Designing a minibinder for acyl-coenzyme A thioesterase 13

The surface this binder covers is a mostly helical patch of acyl-coenzyme A thioesterase 13 from Clytia hemisphaerica, where leucines, methionines and valines lie among polar neighbors. The binder, 63 residues long, meets it mainly with its second and third helices. All structures and binding outcomes here are computed, not measured in the lab.

Target sequence: MASKNLIKLMRQGMSVLSNTNRMDRLAKNLEVIKASDTGKCTFQFKVEEEHLNGLGTLHGGYTAYILDYSTTGALMVMEGNRSGVSVDMSLSYMSAAKVGDIVTIETECKKKGRNIAFMEAEFKKDDKLLVTGKHTKFIG

Starting binder: SVRARVEELARQLREVRRRYAGRDDAAAHRLIELSLEAIEEEPTPTINSYVEQRIRLLEDALG

Modelled complex:
């Protein structure tokens, strides 16, 4: 179980990142719900107009960015870890989401070696699986 | 030692706090104070490692 202090620090760190002129501001609506030092974390955001593609559904590029952001955040709460750099990311898009939908992201560290971390995440609306993602990071 | 680690992190956080004192950045000020509180209340390896990374974030934002 993550401590109350860890979740407070994660939330405040995300707030600091959202105030920059860097790409991290794209996660300004992402909230951390649960965190574990094993890399199992729960994040959530509400789909807003700014997250949509030209067809009016949740943009696949935005979900790719959130995969990067959330799995990196999950890696960073695992003791001794660096944020690392991406080696590979892959996503499977199974169902669309629309404005007003609440999307929950469940992360997991599948394997962490000395130099490589294999992170995964599932994006869901209620019980419906929307996206699965894998994110391999160099941490050495 | 854990005590030595906490003392070094606290030193770094106080220096960062000094550098941010004249800045109108409420989010950063709150992160600094939460970090100081966390390492005093709960100096676990996880908290200490996460605070170290947040110090680097704050330093990078200063330029």

At the start, binder helix 2 runs along target N5, L9, Q12, G13 and V16, while helix 3 stretches from target E79 to R22. Each design makes one or more swaps in the template, meaning the best binder so far.

Q: Does the E41Q, E42M, D60E design lose affinity for the target?

A: Yes, predicted affinity falls sharply. In the template, loop residue E42 hydrogen-bonds to target S3 and N5, E41 grazes that same asparagine, and D60 forms a salt bridge with target R22. Methionine cannot replace those hydrogen bonds, but the design has no reliable modelled placement, and no single swap can be blamed.

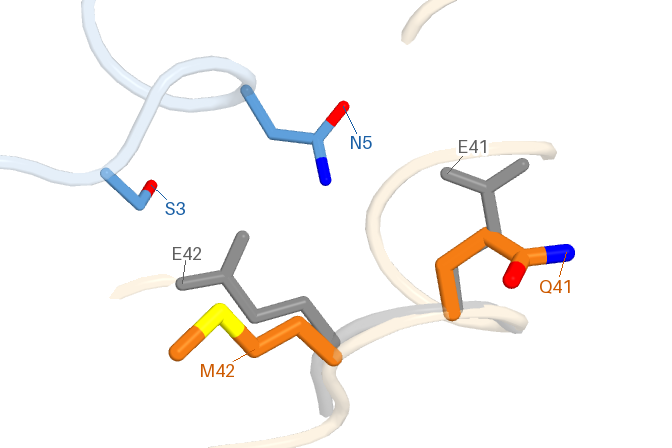
E42M and E41Q laid onto the template's pose near target S3 and N5, with old side chains gray, new ones orange and target residues blue. These views use one predicted model apiece and draw its polar contacts as dashes; a bond that most other predictions lack is treated as absent in the text.

Q: Does the L31A, L34R, I47N design outperform the template at binding?

A: No, it is predicted to underperform badly. Binder L31 and L34 meet the target around Q12, and I47 rests against target N5 and L6. Trading these for small, charged and polar side chains probably strips away hydrophobic contact, though the new arrangement is too uncertain to read.

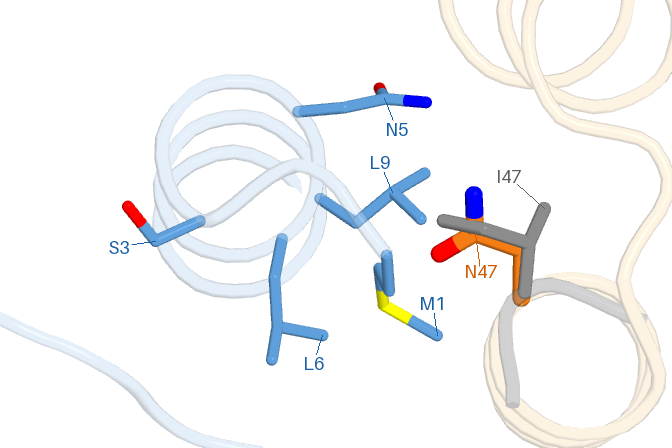
I47N beside target N5, L6 and L9.

Q: Does L57I undermine what the template already does well?

A: Yes, it undermines predicted binding. On binder helix 3, leucine reaches target V16 and L17, whereas isoleucine keeps only L17. The two are equally large, so the difference probably lies in shape.

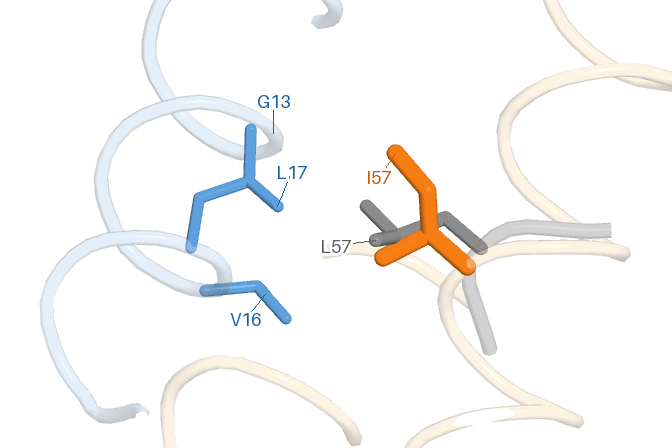
L57I with target G13, V16 and L17.

Q: Would the Y50N design outcompete the template for the target?

A: No, it would be expected to lose heavily. The tyrosine on helix 3 nestles among target L6, L9, M10, M76 and V77. Small, polar asparagine probably cannot fill this hydrophobic site, and no convincing bound arrangement emerges.

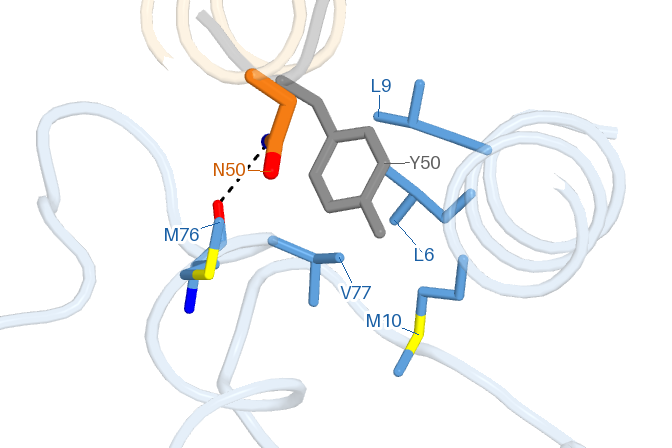
Y50N among target L6, L9, M10, M76 and V77.

Q: Does the A27S, D60N, A61K design lose affinity?

A: No, it gains predicted affinity and becomes the template. Binder S27 keeps alanine's backbone hydrogen bond to target Q12 and contact with V16, while N60 gives up the salt bridge to target R22. Binder K61 lies against target V16 and T20, where alanine made no lasting contact. Its longer reach may help, though the swaps arrive together.

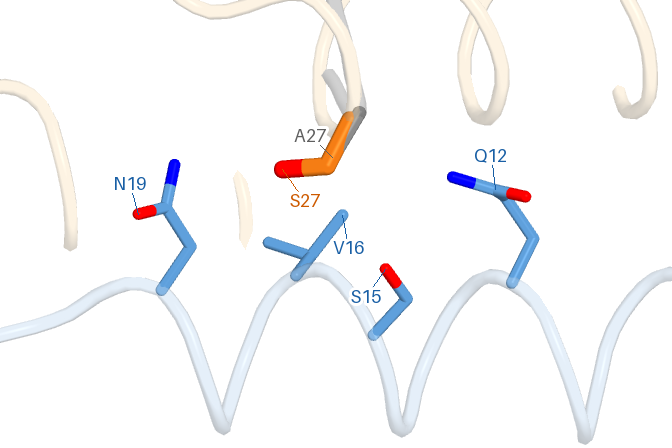
A27S near target Q12, S15, V16 and N19.

Q: Does the L57F design bind better than the template?

A: No, its modelled binding is far weaker. The ring keeps target V16 and L17 and adds R22, and binder T46 picks up target V77. However, hydrogen bonds vanish between binder R30 and target Q12, and between binder Q53 and the target's M76 backbone. The extra bulk may shift how the binder sits.

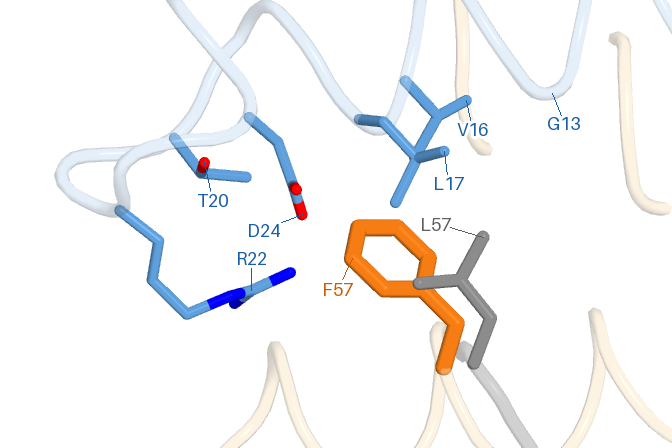
L57F beside target V16, L17, T20 and R22.

Q: Do R5E, S27A and N60D undermine the template's hold?

A: No, the design keeps pace in the prediction, and the template stays. Position 5, on helix 1, makes no lasting target contact, and A27 does what serine did. Binder D60 regains the salt bridge to target R22, while Q53 loses its bond to the target's M76 backbone. Undoing two earlier swaps at no evident cost suggests that K61 supplied that gain.

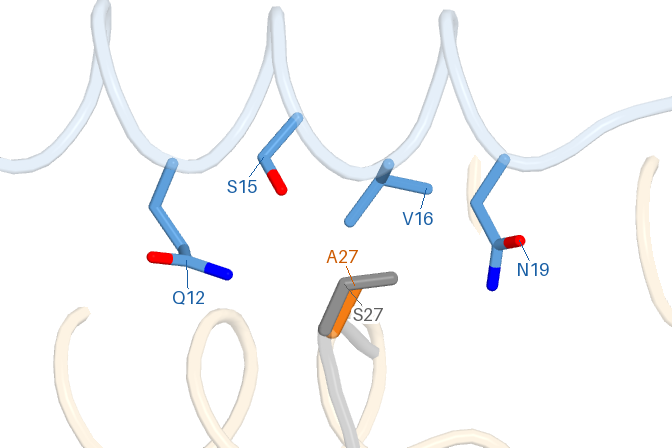
S27A near target Q12, S15, V16 and N19.

Q: Would the R30K design outcompete the template?

A: Plausibly not; their computed binding looks evenly matched, so R30 stays. Lysine on helix 2 still leans against target Q12 but drops arginine's hydrogen bond to it, suggesting that this bond alone matters little.

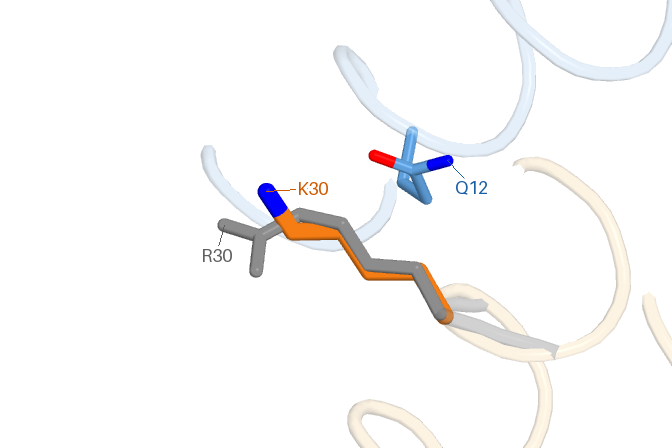
R30K next to target Q12.

Q: Does the L57H design lose affinity for the target?

A: Yes, predicted affinity is lost. Leucine's contact with target V16 and L17 gives way to a light brush with L17 and M76. Binder K61 also leaves target V16, although R54 gains target G13. A polar ring seems a poor fit here.

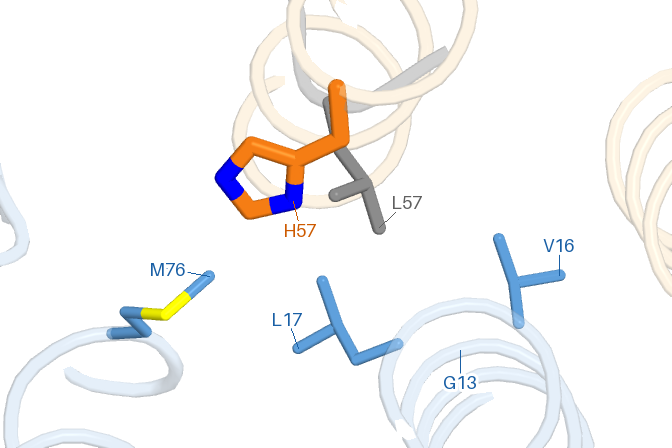
L57H with target G13, V16, L17 and M76.

Q: Does the D25L, R30Y, K61T design outperform the template?

A: No, predicted binding falls far short. Leucine in the binder's loop cannot make D25's hydrogen bond to target N19. Binder Y30 touches target Q12 without arginine's hydrogen bond, and the shorter T61 only skims target V16, T20 and R22. These losses may add up.

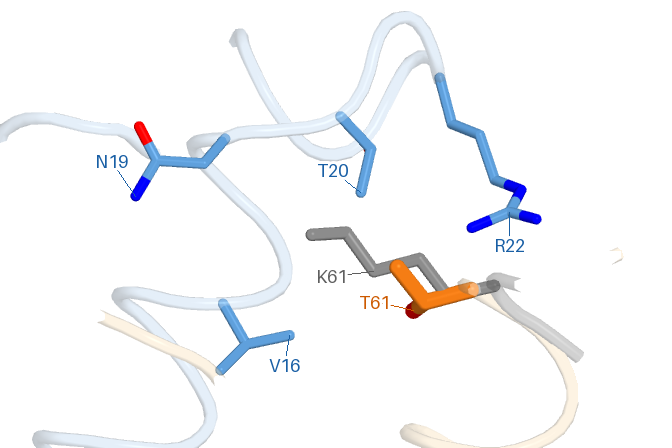
K61T beside target V16, N19, T20 and R22.

Q: Do L31A, N60A and K61E undermine what the template does well?

A: Yes, modelled binding suffers greatly. Binder L31 covers target Q12, G13 and V16, but alanine hardly reaches even Q12, and positions 60 and 61 disengage. New hydrogen bonds form elsewhere, yet helix 2 loses further contacts with target L9, Q12 and V16. Since target G13 has no side chain, leucine plausibly fills the space above it, though its share of the loss is unknown.

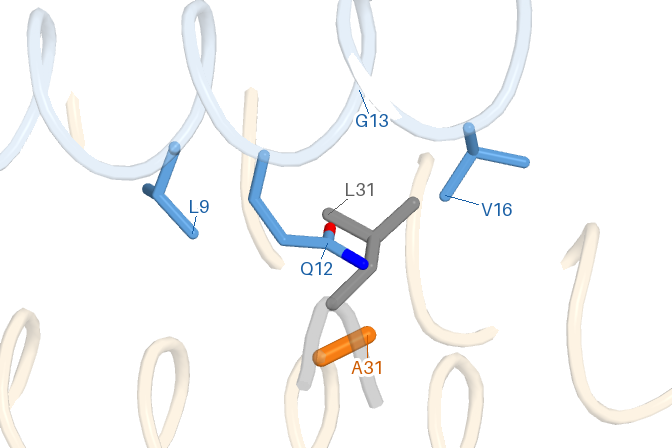
L31A facing target L9, Q12, G13 and V16.

Q: Would the Y50F design outcompete the template for the target?

A: No, it is predicted to lose. Phenylalanine meets the same target residues as tyrosine: L6, L9, M10, M76 and V77. The hydroxyl appears to matter, but the contacts do not show why.

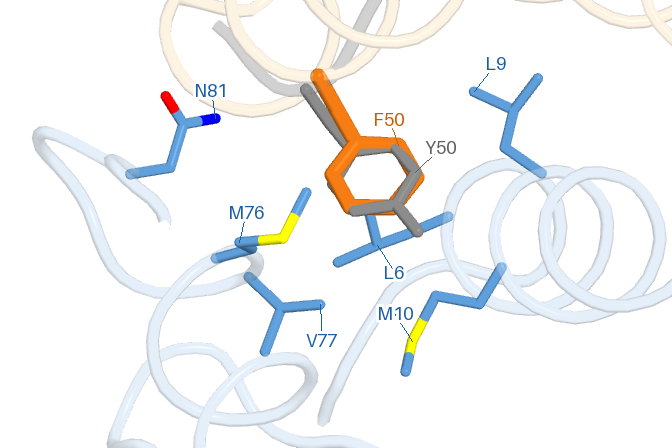
Y50F among target L6, L9, M10, M76, V77 and N81.

Q: Does the D24S, T46V, L57T design give up affinity?

A: No, computed affinity rises, and all three swaps enter the template. Loop position 24 stays off the target. On helix 3, V46 keeps threonine's contact with target L6, offering a methyl in place of a hydroxyl, which may suit that greasy neighbor. Binder T57 retains target L17, but both it and K61 let go of target V16. The contacts neither explain the gain nor single out a swap.

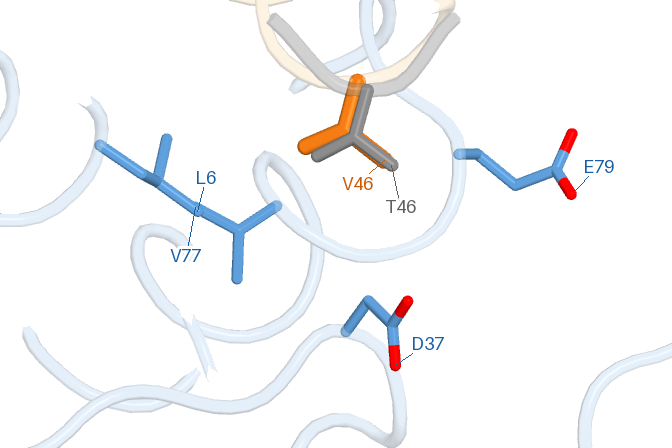
T46V near target L6, D37, V77 and E79.

Q: Does the R54M design outperform the template at binding?

A: Yes, it is predicted to outperform, and it becomes the template. Arginine on helix 3 lightly brushes target G13, L17 and M76, and methionine brushes just G13 and M76. Binder N60 gains a hydrogen bond to target R22. That bond may contribute, as may removing a charge beside a nonpolar surface.

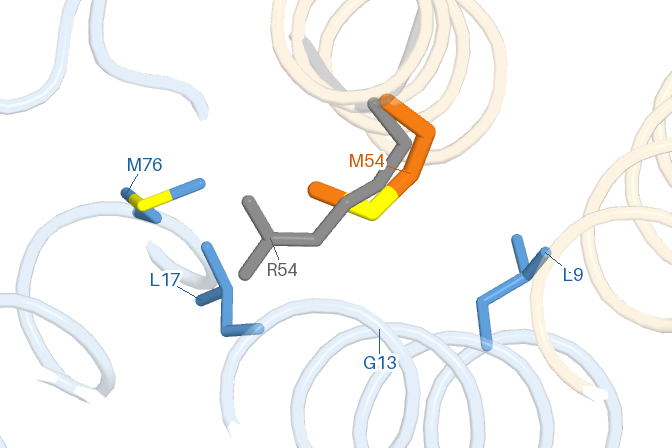
R54M with target L9, G13, L17 and M76.

Q: Does D25I undermine the template's hold on the target?

A: Yes, predicted binding weakens. Isoleucine cannot keep aspartate's hydrogen bond to target N19, and binder S27 loses its own bond to that residue. Binder N60 also loses a bond to target R22, while K61 shifts from target T20 to V16. Like the design containing D25L, this suggests that the loop needs a polar partner for target N19.

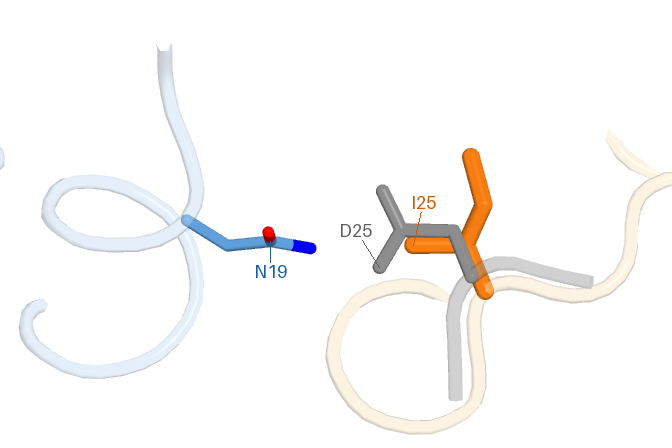
D25I next to target N19.

Q: Would the E41L, E42M, L58P design outcompete the template?

A: No, it is expected to lose by a wide margin, and it cannot be placed reliably. Binder E41 and L58 only graze the target in the template, but E42 hydrogen-bonds to target S3 and N5. Losing those bonds could hurt, as could a proline disrupting helix 3.

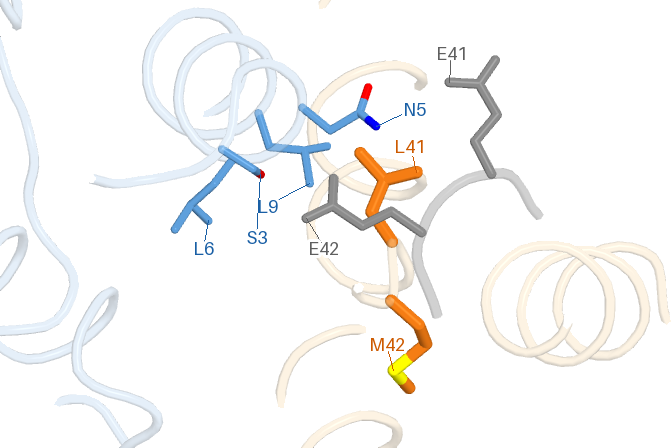
E42M and E41L laid onto the template's pose near target S3, N5, L6 and L9.

Q: Does the A38G, V46F, L58F design lose affinity?

A: Yes, predicted affinity drops steeply, leaving no trustworthy bound structure. In the template, A38 sits against target N5 and L9, V46 meets target L6, and L58 skims target V16. Glycine may loosen helix 2 and the rings may crowd the interface, but these effects cannot be separated.

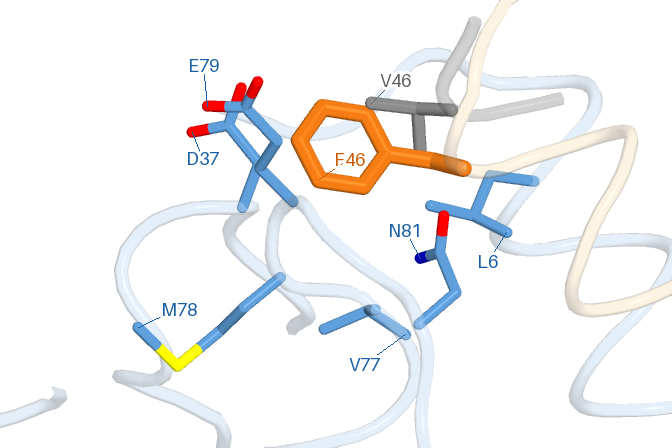
V46F near target L6, V77, M78 and E79.

The best design overall is the template that emerges from R54M. It carries D24S, A27S, T46V, R54M, L57T, D60N and A61K, and is predicted to bind far better than the start, with a confidently modelled interface.

Final binder: SVRARVEELARQLREVRRRYAGRSDASAHRLIELSLEAIEEEPTPVINSYVEQMIRTLENKLG

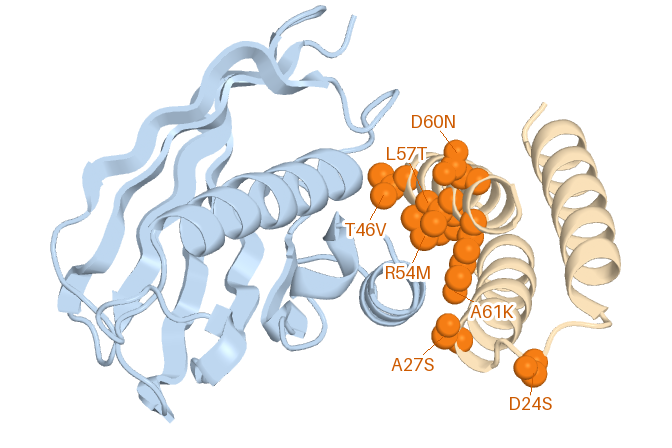
The whole final complex, with the target pale blue, the binder pale orange and side chains that differ from the start as orange spheres.

So what does this target want? The predictions favor tyrosine at binder position 50, set against target L6, L9, M10 and M76; even phenylalanine falls short. They also favor nonpolar contact from binder L31, L34, A38, V46 and I47, although that evidence comes from combined swaps, and methionine over arginine at 54.

Around the rim, the favored designs keep polar partners: binder D25 for target N19, and binder E42 for target S3 and N5. A long lysine at 61 appears useful for reaching target T20. Position 30 accepts arginine or lysine, and a salt bridge from position 60 seems optional.

The predictions argue against rings at binder position 57, where leucine also beats isoleucine and threonine succeeds in the company of D24S and T46V but is untested alone. They likewise discourage greasy side chains at 25 and, less certainly, methionine at 42, alanine at 31, and new glycines or prolines in the helices that face the target.